User: What surface does this 89-residue minibinder cover on its target, a bacterial acylphosphatase?

Target sequence: MPELTETRRAFRIHGRVQGVGFRMWTYRTASELGLRGTVRNMPDGTVEVVAAGPLEALDRLRTLLHEGPPAAEVARVDETEPPAGDLPAGFEIR

Starting binder: SKEEKIEEKKEKAKELIKKGIKKAKERGDKEAVKVFKEMYEVVSKKNPSVEKIKELKERAFKAVLKSGYNPEYIYAFDHLVNVLDALEQ

This is the structural model for those sequences.
């Protein structure tokens, strides 16, 4: 069986980040990095990203989240405590 | 109320899905036109099937990818997902 080195991270993205294709962009980006997890819009106008995978891929995702898709204006990316519980086998938009 | 939030999301979704249908027609994208029309019909129902919306989410997602991330396709997809989120809360 393969040995999996998997870490879980969570991020909260602030700025003009809803309604600009951020969730689809994150899906594309995270899937290409081999990460599993979720992205969703939050009621307060932020985007939540929960991702699991190799540390190098998570570091890369964190960097890319500061850019987002072209229509986004990312003001801040906070790293937050990842939620407990199962994550999907791939990456999903919620 | 929850019902009011669902109806607000349905109305917004209908608006953006109509724009997606128009764009798909302009592009000659018959497959996306079909998917987006089915999305419009399901979100217009008083009690939309969650199972049908999930099936359409998958098909719309593929249409977005094939379109090269066309903005009107993305917004139609995004707001369908918003309706699904509201129904599942």
């Amino acid at each position: 069986m393969p040995e999996l080195t998997e870490t879980r991270r969570a991020f909260r993205i602030h700025g003009r980040v809803q309604g600009v294709g951020f969730r689809m962009w994150t899906y594309r980006t995270a899937s290409e990095l081999g990460l599993r997890g979720t992205v969703r819009n939050m009621p307060d106008g932020t985007v939540e990203v929960v991702a699991a995978g190799p540390l190098e891929a998570l570091d890369r995702l964190r960097t890319l989240l500061h850019e987002g898709p072209p229509a986004a204006e990312v003001a801040r990316v906070d790293e937050t405590e990842p939620p407990a519980g199962d994550l999907p086998a791939g990456f999903e938009i919620r | 109320s929850k019902e009011e939030k669902i109806e607000e999301k349905k109305e917004k979704a209908k608006e953006l899905i109509k724009k997606g249908i128009k764009k798909a027609k302009e592009r000659g994208d018959k497959e996306a036109v079909k998917v987006f029309k089915e999305m419009y019909e399901v979100v217009s129902k008083k009690n939309p099937s969650v199972e049908k919306i999930k099936e359409l989410k998958e098909r719309a997602f593929k249409a977005v990818l094939k379109s090269g991330y066309n903005p009107e396709y993305i917004y139609a997809f995004d707001h369908l997902v918003n309706v699904l989120d509201a129904l599942e809360q």

Advisor: It covers a target helix bearing Arg23, Met24, Tyr27 and Arg28, along with Ile93 on a strand. The binder's Phe61, Val64, Tyr69 and Phe77 gather around Met24, while its Lys57 and Asp78 make polar contacts. All structures and outcomes here are computed predictions, untested by experiment.

User: How does D78Q change affinity for the target?

Advisor: Probably lowers it. Asp78, on the binder's fourth helix, forms a salt bridge with target Arg23, whereas the glutamine design has no reliably predicted placement. Losing the negative charge is a plausible cause. The starting design remains the parent, the one to build on.

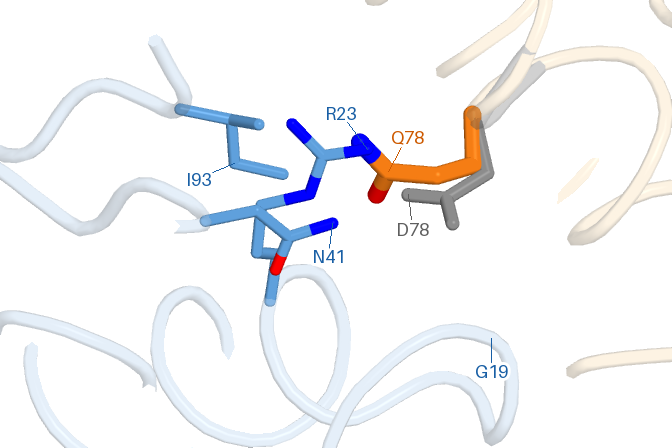
D78Q is overlaid on the parent's pose, with the old side chain gray, the new one orange and target Gly19, Arg23, Asn41 and Ile93 blue. These views use one predicted model apiece and draw its polar contacts as dashes; a bond that most other predictions lack is treated as absent in the text.

User: Is it true that E41K would leave binding to the target unaffected?

Advisor: No, predicted binding rises, and this design becomes the parent. Neither side chain at this second-helix position steadily touches the target. Elsewhere, binder Leu65 and Ile74 now meet target Tyr27 and Met24, respectively, and binder Asn82 hydrogen-bonds to target Asn41. How the charge reversal brings this about is unclear.

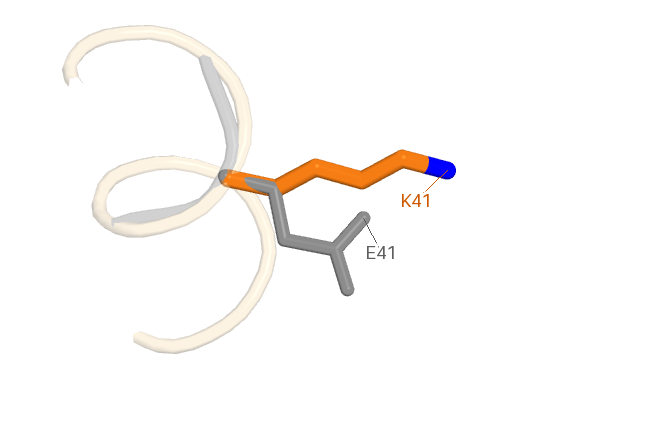
E41K is shown with the old binder overlaid on the new pose and no target residue close enough to draw.

User: Does the F77V design bind the target less well than the parent?

Advisor: Yes, it is predicted to. Phe77, on the fourth helix, spans target Met24 and Ile93, but valine reaches only Met24. Other contacts shift too, with binder Tyr75 leaving target Val20 and binder Tyr69 trading target Arg28 for Trp25 and Pro69. The large ring seems to help seat the binder.

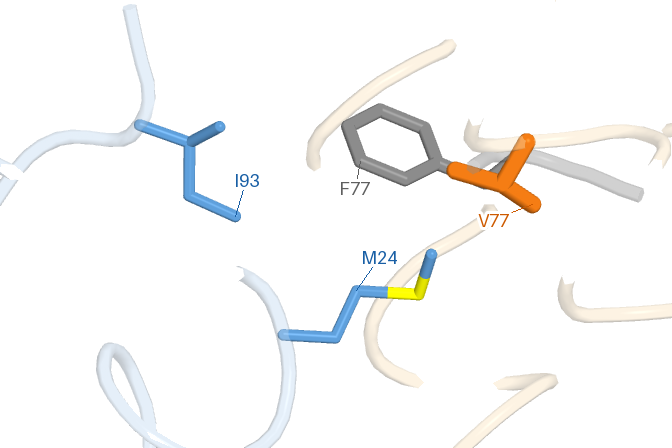
F77V is shown with target Met24 and Ile93.

User: Will the target be bound less tightly after K57R?

Advisor: No, much more tightly in the prediction, so the mutation is kept. Both lysine and arginine hydrogen-bond from the third helix to the backbone of target Ile93, and binder Leu65 loses contact with target Tyr27. Arginine's broad, flat tip may offer better bonding geometry, but the contacts alone do not explain so large a gain.

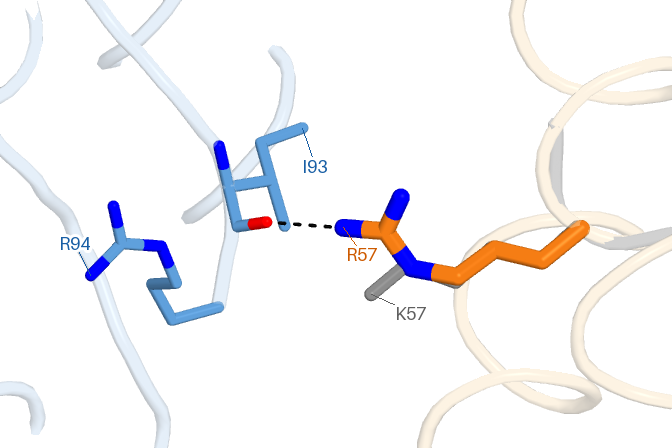
K57R is shown with target Ile93 and Arg94.

User: What does Y75E do to affinity?

Advisor: Probably lowers it sharply. Tyr75, on the fourth helix, rests against Val20 in a target loop, and with glutamate the binder cannot be placed with confidence. A charged carboxylate is likely a poor substitute for an aromatic ring beside that nonpolar side chain.

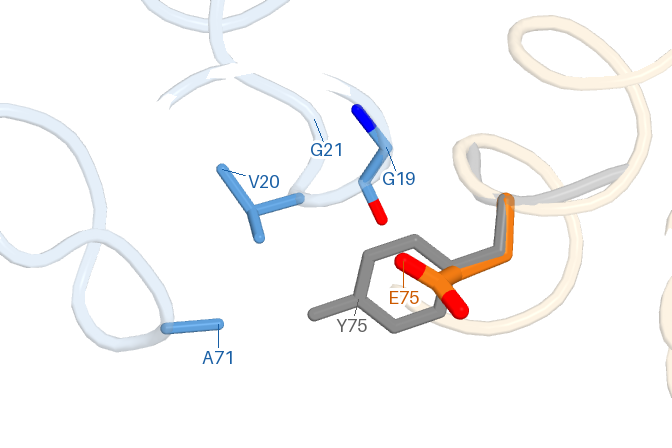
Y75E is overlaid on the parent's pose beside target Gly19, Val20, Gly21 and Ala71.

User: Would R57F leave binding unaffected?

Advisor: No, predicted binding drops steeply. Phenylalanine's ring cannot donate arginine's hydrogen bond to the backbone of target Ile93, and it finds no lasting contact of its own. Binder Phe61, Tyr75 and Asn82 also lose their respective contacts with target Ile93, Val20 and Asn41, suggesting that the disturbance spreads across the interface.

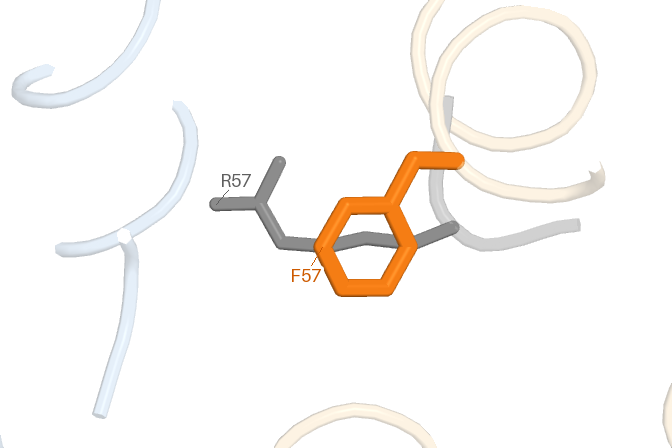
R57F is shown with the old binder overlaid on the new pose and no target residue within drawing range.

User: Does the V81L design bind less well than the parent?

Advisor: No, it is predicted to bind better and becomes the parent. Both side chains lie against target Arg23 from the fourth helix. With leucine, binder Asp78 hydrogen-bonds to the backbone of target Gly21, and binder His79 touches target Gly19 and bonds to its backbone, although binder Arg57 loses its bond to target Ile93. The longer side chain may settle the helix more snugly against the target's loop.

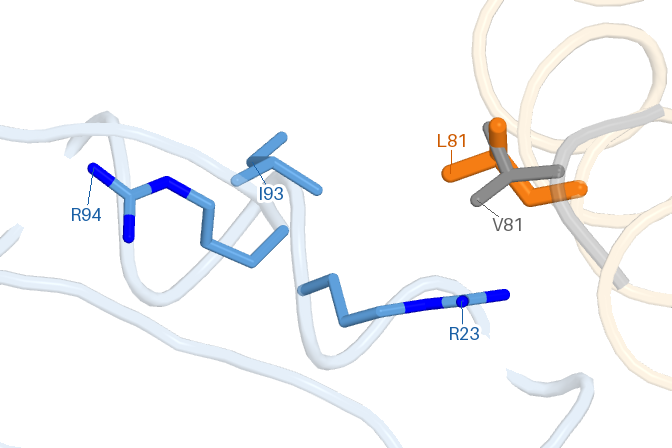
V81L is shown with target Arg23, Ile93 and Arg94.

User: Will the target be held less tightly after H79N?

Advisor: Yes, according to the prediction. His79, on the fourth helix, both rests on target Gly19 and hydrogen-bonds to its backbone, while asparagine sustains neither contact. It can form hydrogen bonds, but may lack the ring's reach and flat surface.

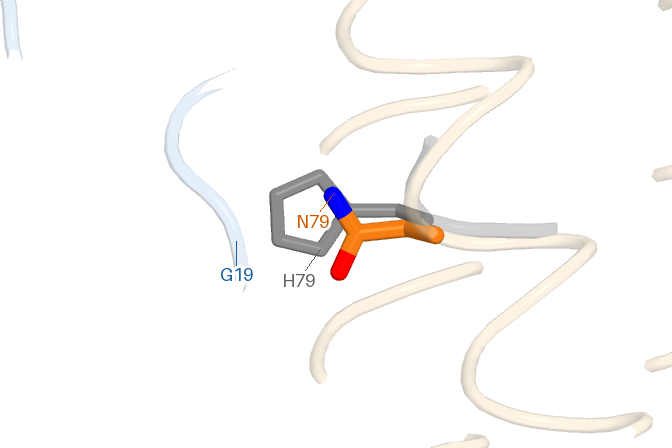
H79N is shown with target Gly19.

User: How does K25E change affinity?

Advisor: Probably leaves it about the same, so the parent stays. Neither lysine nor glutamate at this first-helix position has a stable partner on the target, which may be why reversing the charge matters little.

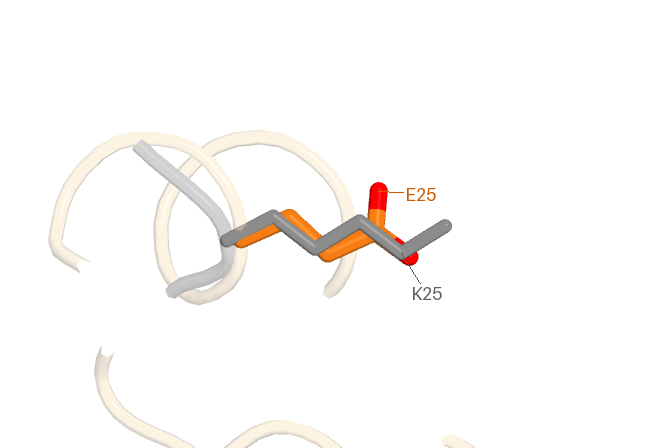
K25E is shown with no target residue near enough to draw.

User: Is it true that V64I would leave binding unaffected?

Advisor: Yes, predicted binding is essentially unchanged. Valine and isoleucine both touch target Met24 from the third helix, and the extra carbon appears to fit without adding anything useful. The parent keeps Val64.

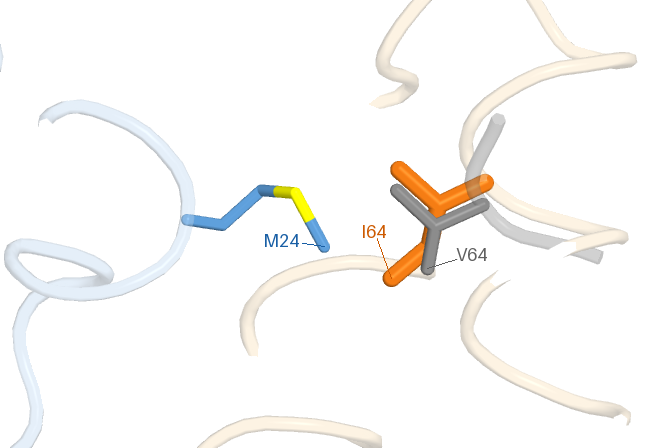
V64I is shown with target Met24.

User: Does the S49D design bind less well than the parent?

Advisor: No, it is expected to bind about as well. Position 49 lies in a binder loop, where neither serine nor aspartate consistently engages the target. The mutation is not carried forward.

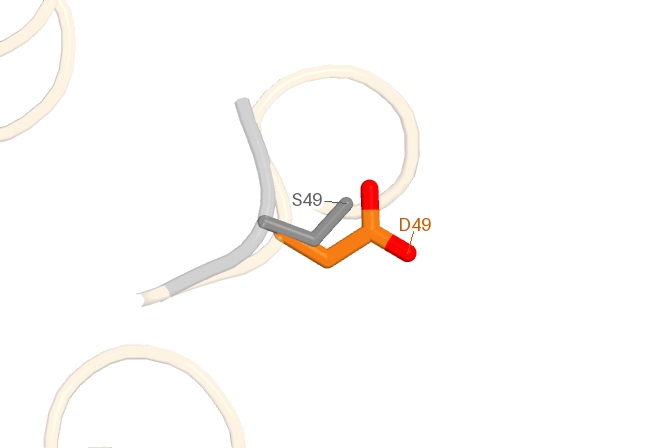
S49D is shown with no target residue within drawing range.

User: Will the target be bound less tightly after K34E?

Advisor: No, about equally tightly as modelled, and the parent is unchanged. This second-helix position makes no persistent target contact with either charge.

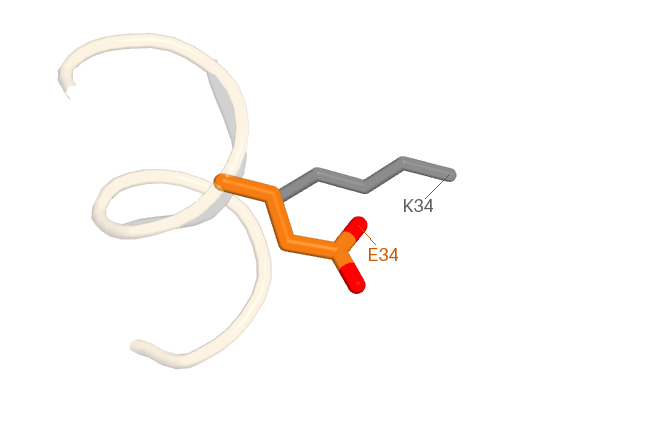
K34E is shown with no target residue close enough to include.

User: How does N82Q change affinity for the target?

Advisor: Probably raises it, and this design becomes the parent. Just before the mutation, Asn82 on the fourth helix hydrogen-bonds to target Arg23. Glutamine instead bonds to target Asn41 and lies against target Gly19, while binder Asp85 gains its own bond to that asparagine. One extra methylene seems to carry the same amide group to a better position.

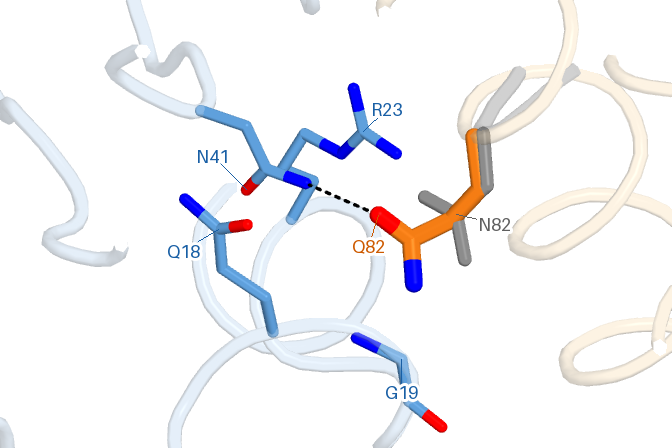
N82Q is shown with target Gln18, Gly19, Arg23 and Asn41.

User: Would binding be unaffected by L65S?

Advisor: No, it is predicted to drop. In the current parent, Leu65 on the third helix leans on target Tyr27. Small, polar serine gives up that contact, and a new one between binder Asp78 and target Gly19 apparently does not make up for the lost hydrophobic packing.

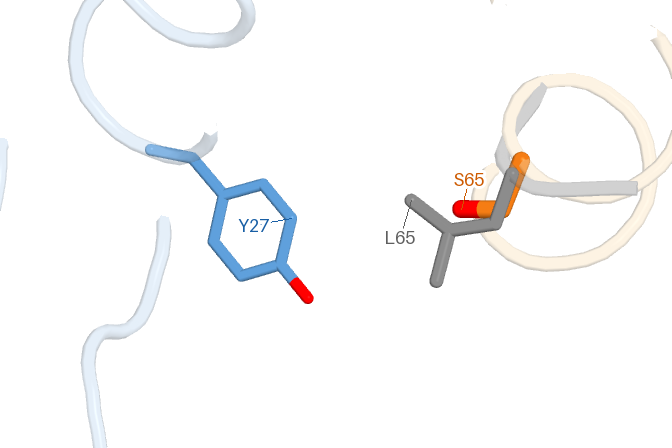
L65S is shown with target Tyr27.

User: Does the A86V design bind less well than the parent?

Advisor: No, predicted binding is about the same. Although position 86 is on the fourth helix, neither alanine nor valine keeps contact with the target, so the added bulk seems to go unused. The parent retains Ala86.

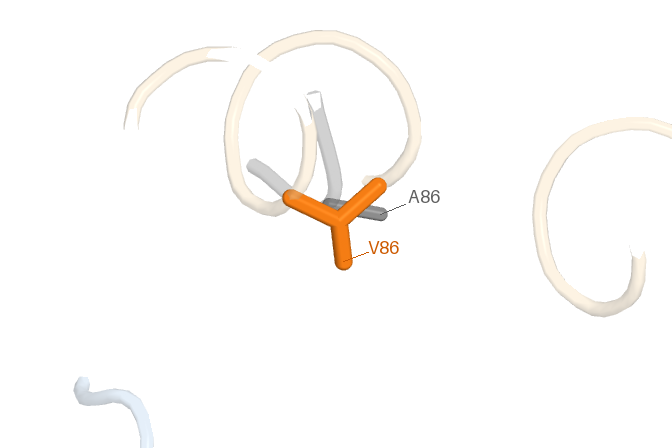
A86V is shown with no target residue near enough to draw.

User: Will the target be bound less tightly after H79I?

Advisor: Yes, weaker binding is expected, so His79 stays. Isoleucine loses both histidine's packing and its hydrogen bond at target Gly19. Neighboring binder Asp78 also loses its bonds to the backbone of target Gly19, Val20 and Gly21, though binder Arg57 regains its bond to target Ile93. Together with H79N, this suggests that neither polarity nor bulk alone replaces a ring that can hydrogen-bond.

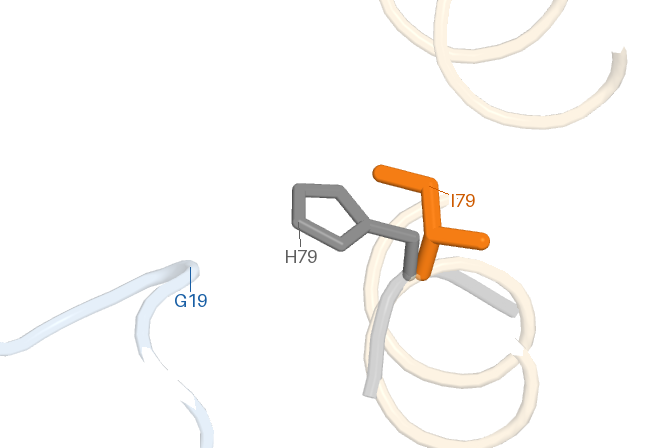
H79I is shown with target Gly19.

User: Which design comes out best overall?

Advisor: The one carrying E41K+K57R+V81L+N82Q. It is predicted to bind far better than the start, and its interface is modelled with confidence.

Final binder: SKEEKIEEKKEKAKELIKKGIKKAKERGDKEAVKVFKEMYKVVSKKNPSVEKIKELRERAFKAVLKSGYNPEYIYAFDHLLQVLDALEQ

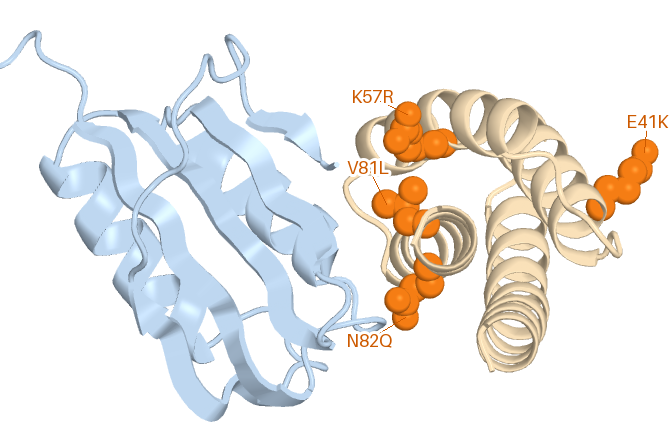
The final complex is shown with the target pale blue, the binder pale orange and the side chains of E41K+K57R+V81L+N82Q as orange spheres.

User: What does this target want from a binder?

Advisor: The predictions favor hydrophobic cover for target Met24, Tyr27 and Ile93, supplied by binder Phe61, Val64, Leu65, Tyr69, Ile74 and Phe77, plus binder Tyr75 against target Val20. Of these, Phe61, Tyr69 and Ile74 are supported only by their contacts.

Around target Arg23, they favor acidic side chains at binder positions 78 and 85 and leucine at 81. The target's loop from Gly19 to Gly21 offers backbone hydrogen bonds to binder Asp78 and His79, while binder Gln82 reaches target Asn41. Arginine at binder position 57 and lysine at 41 are also favored, for reasons the contacts leave uncertain.

The predictions argue against neutralizing binder Asp78, shrinking its Phe77 or Leu65, or replacing its His79 with asparagine or isoleucine, and most strongly against glutamate at 75 or phenylalanine at 57.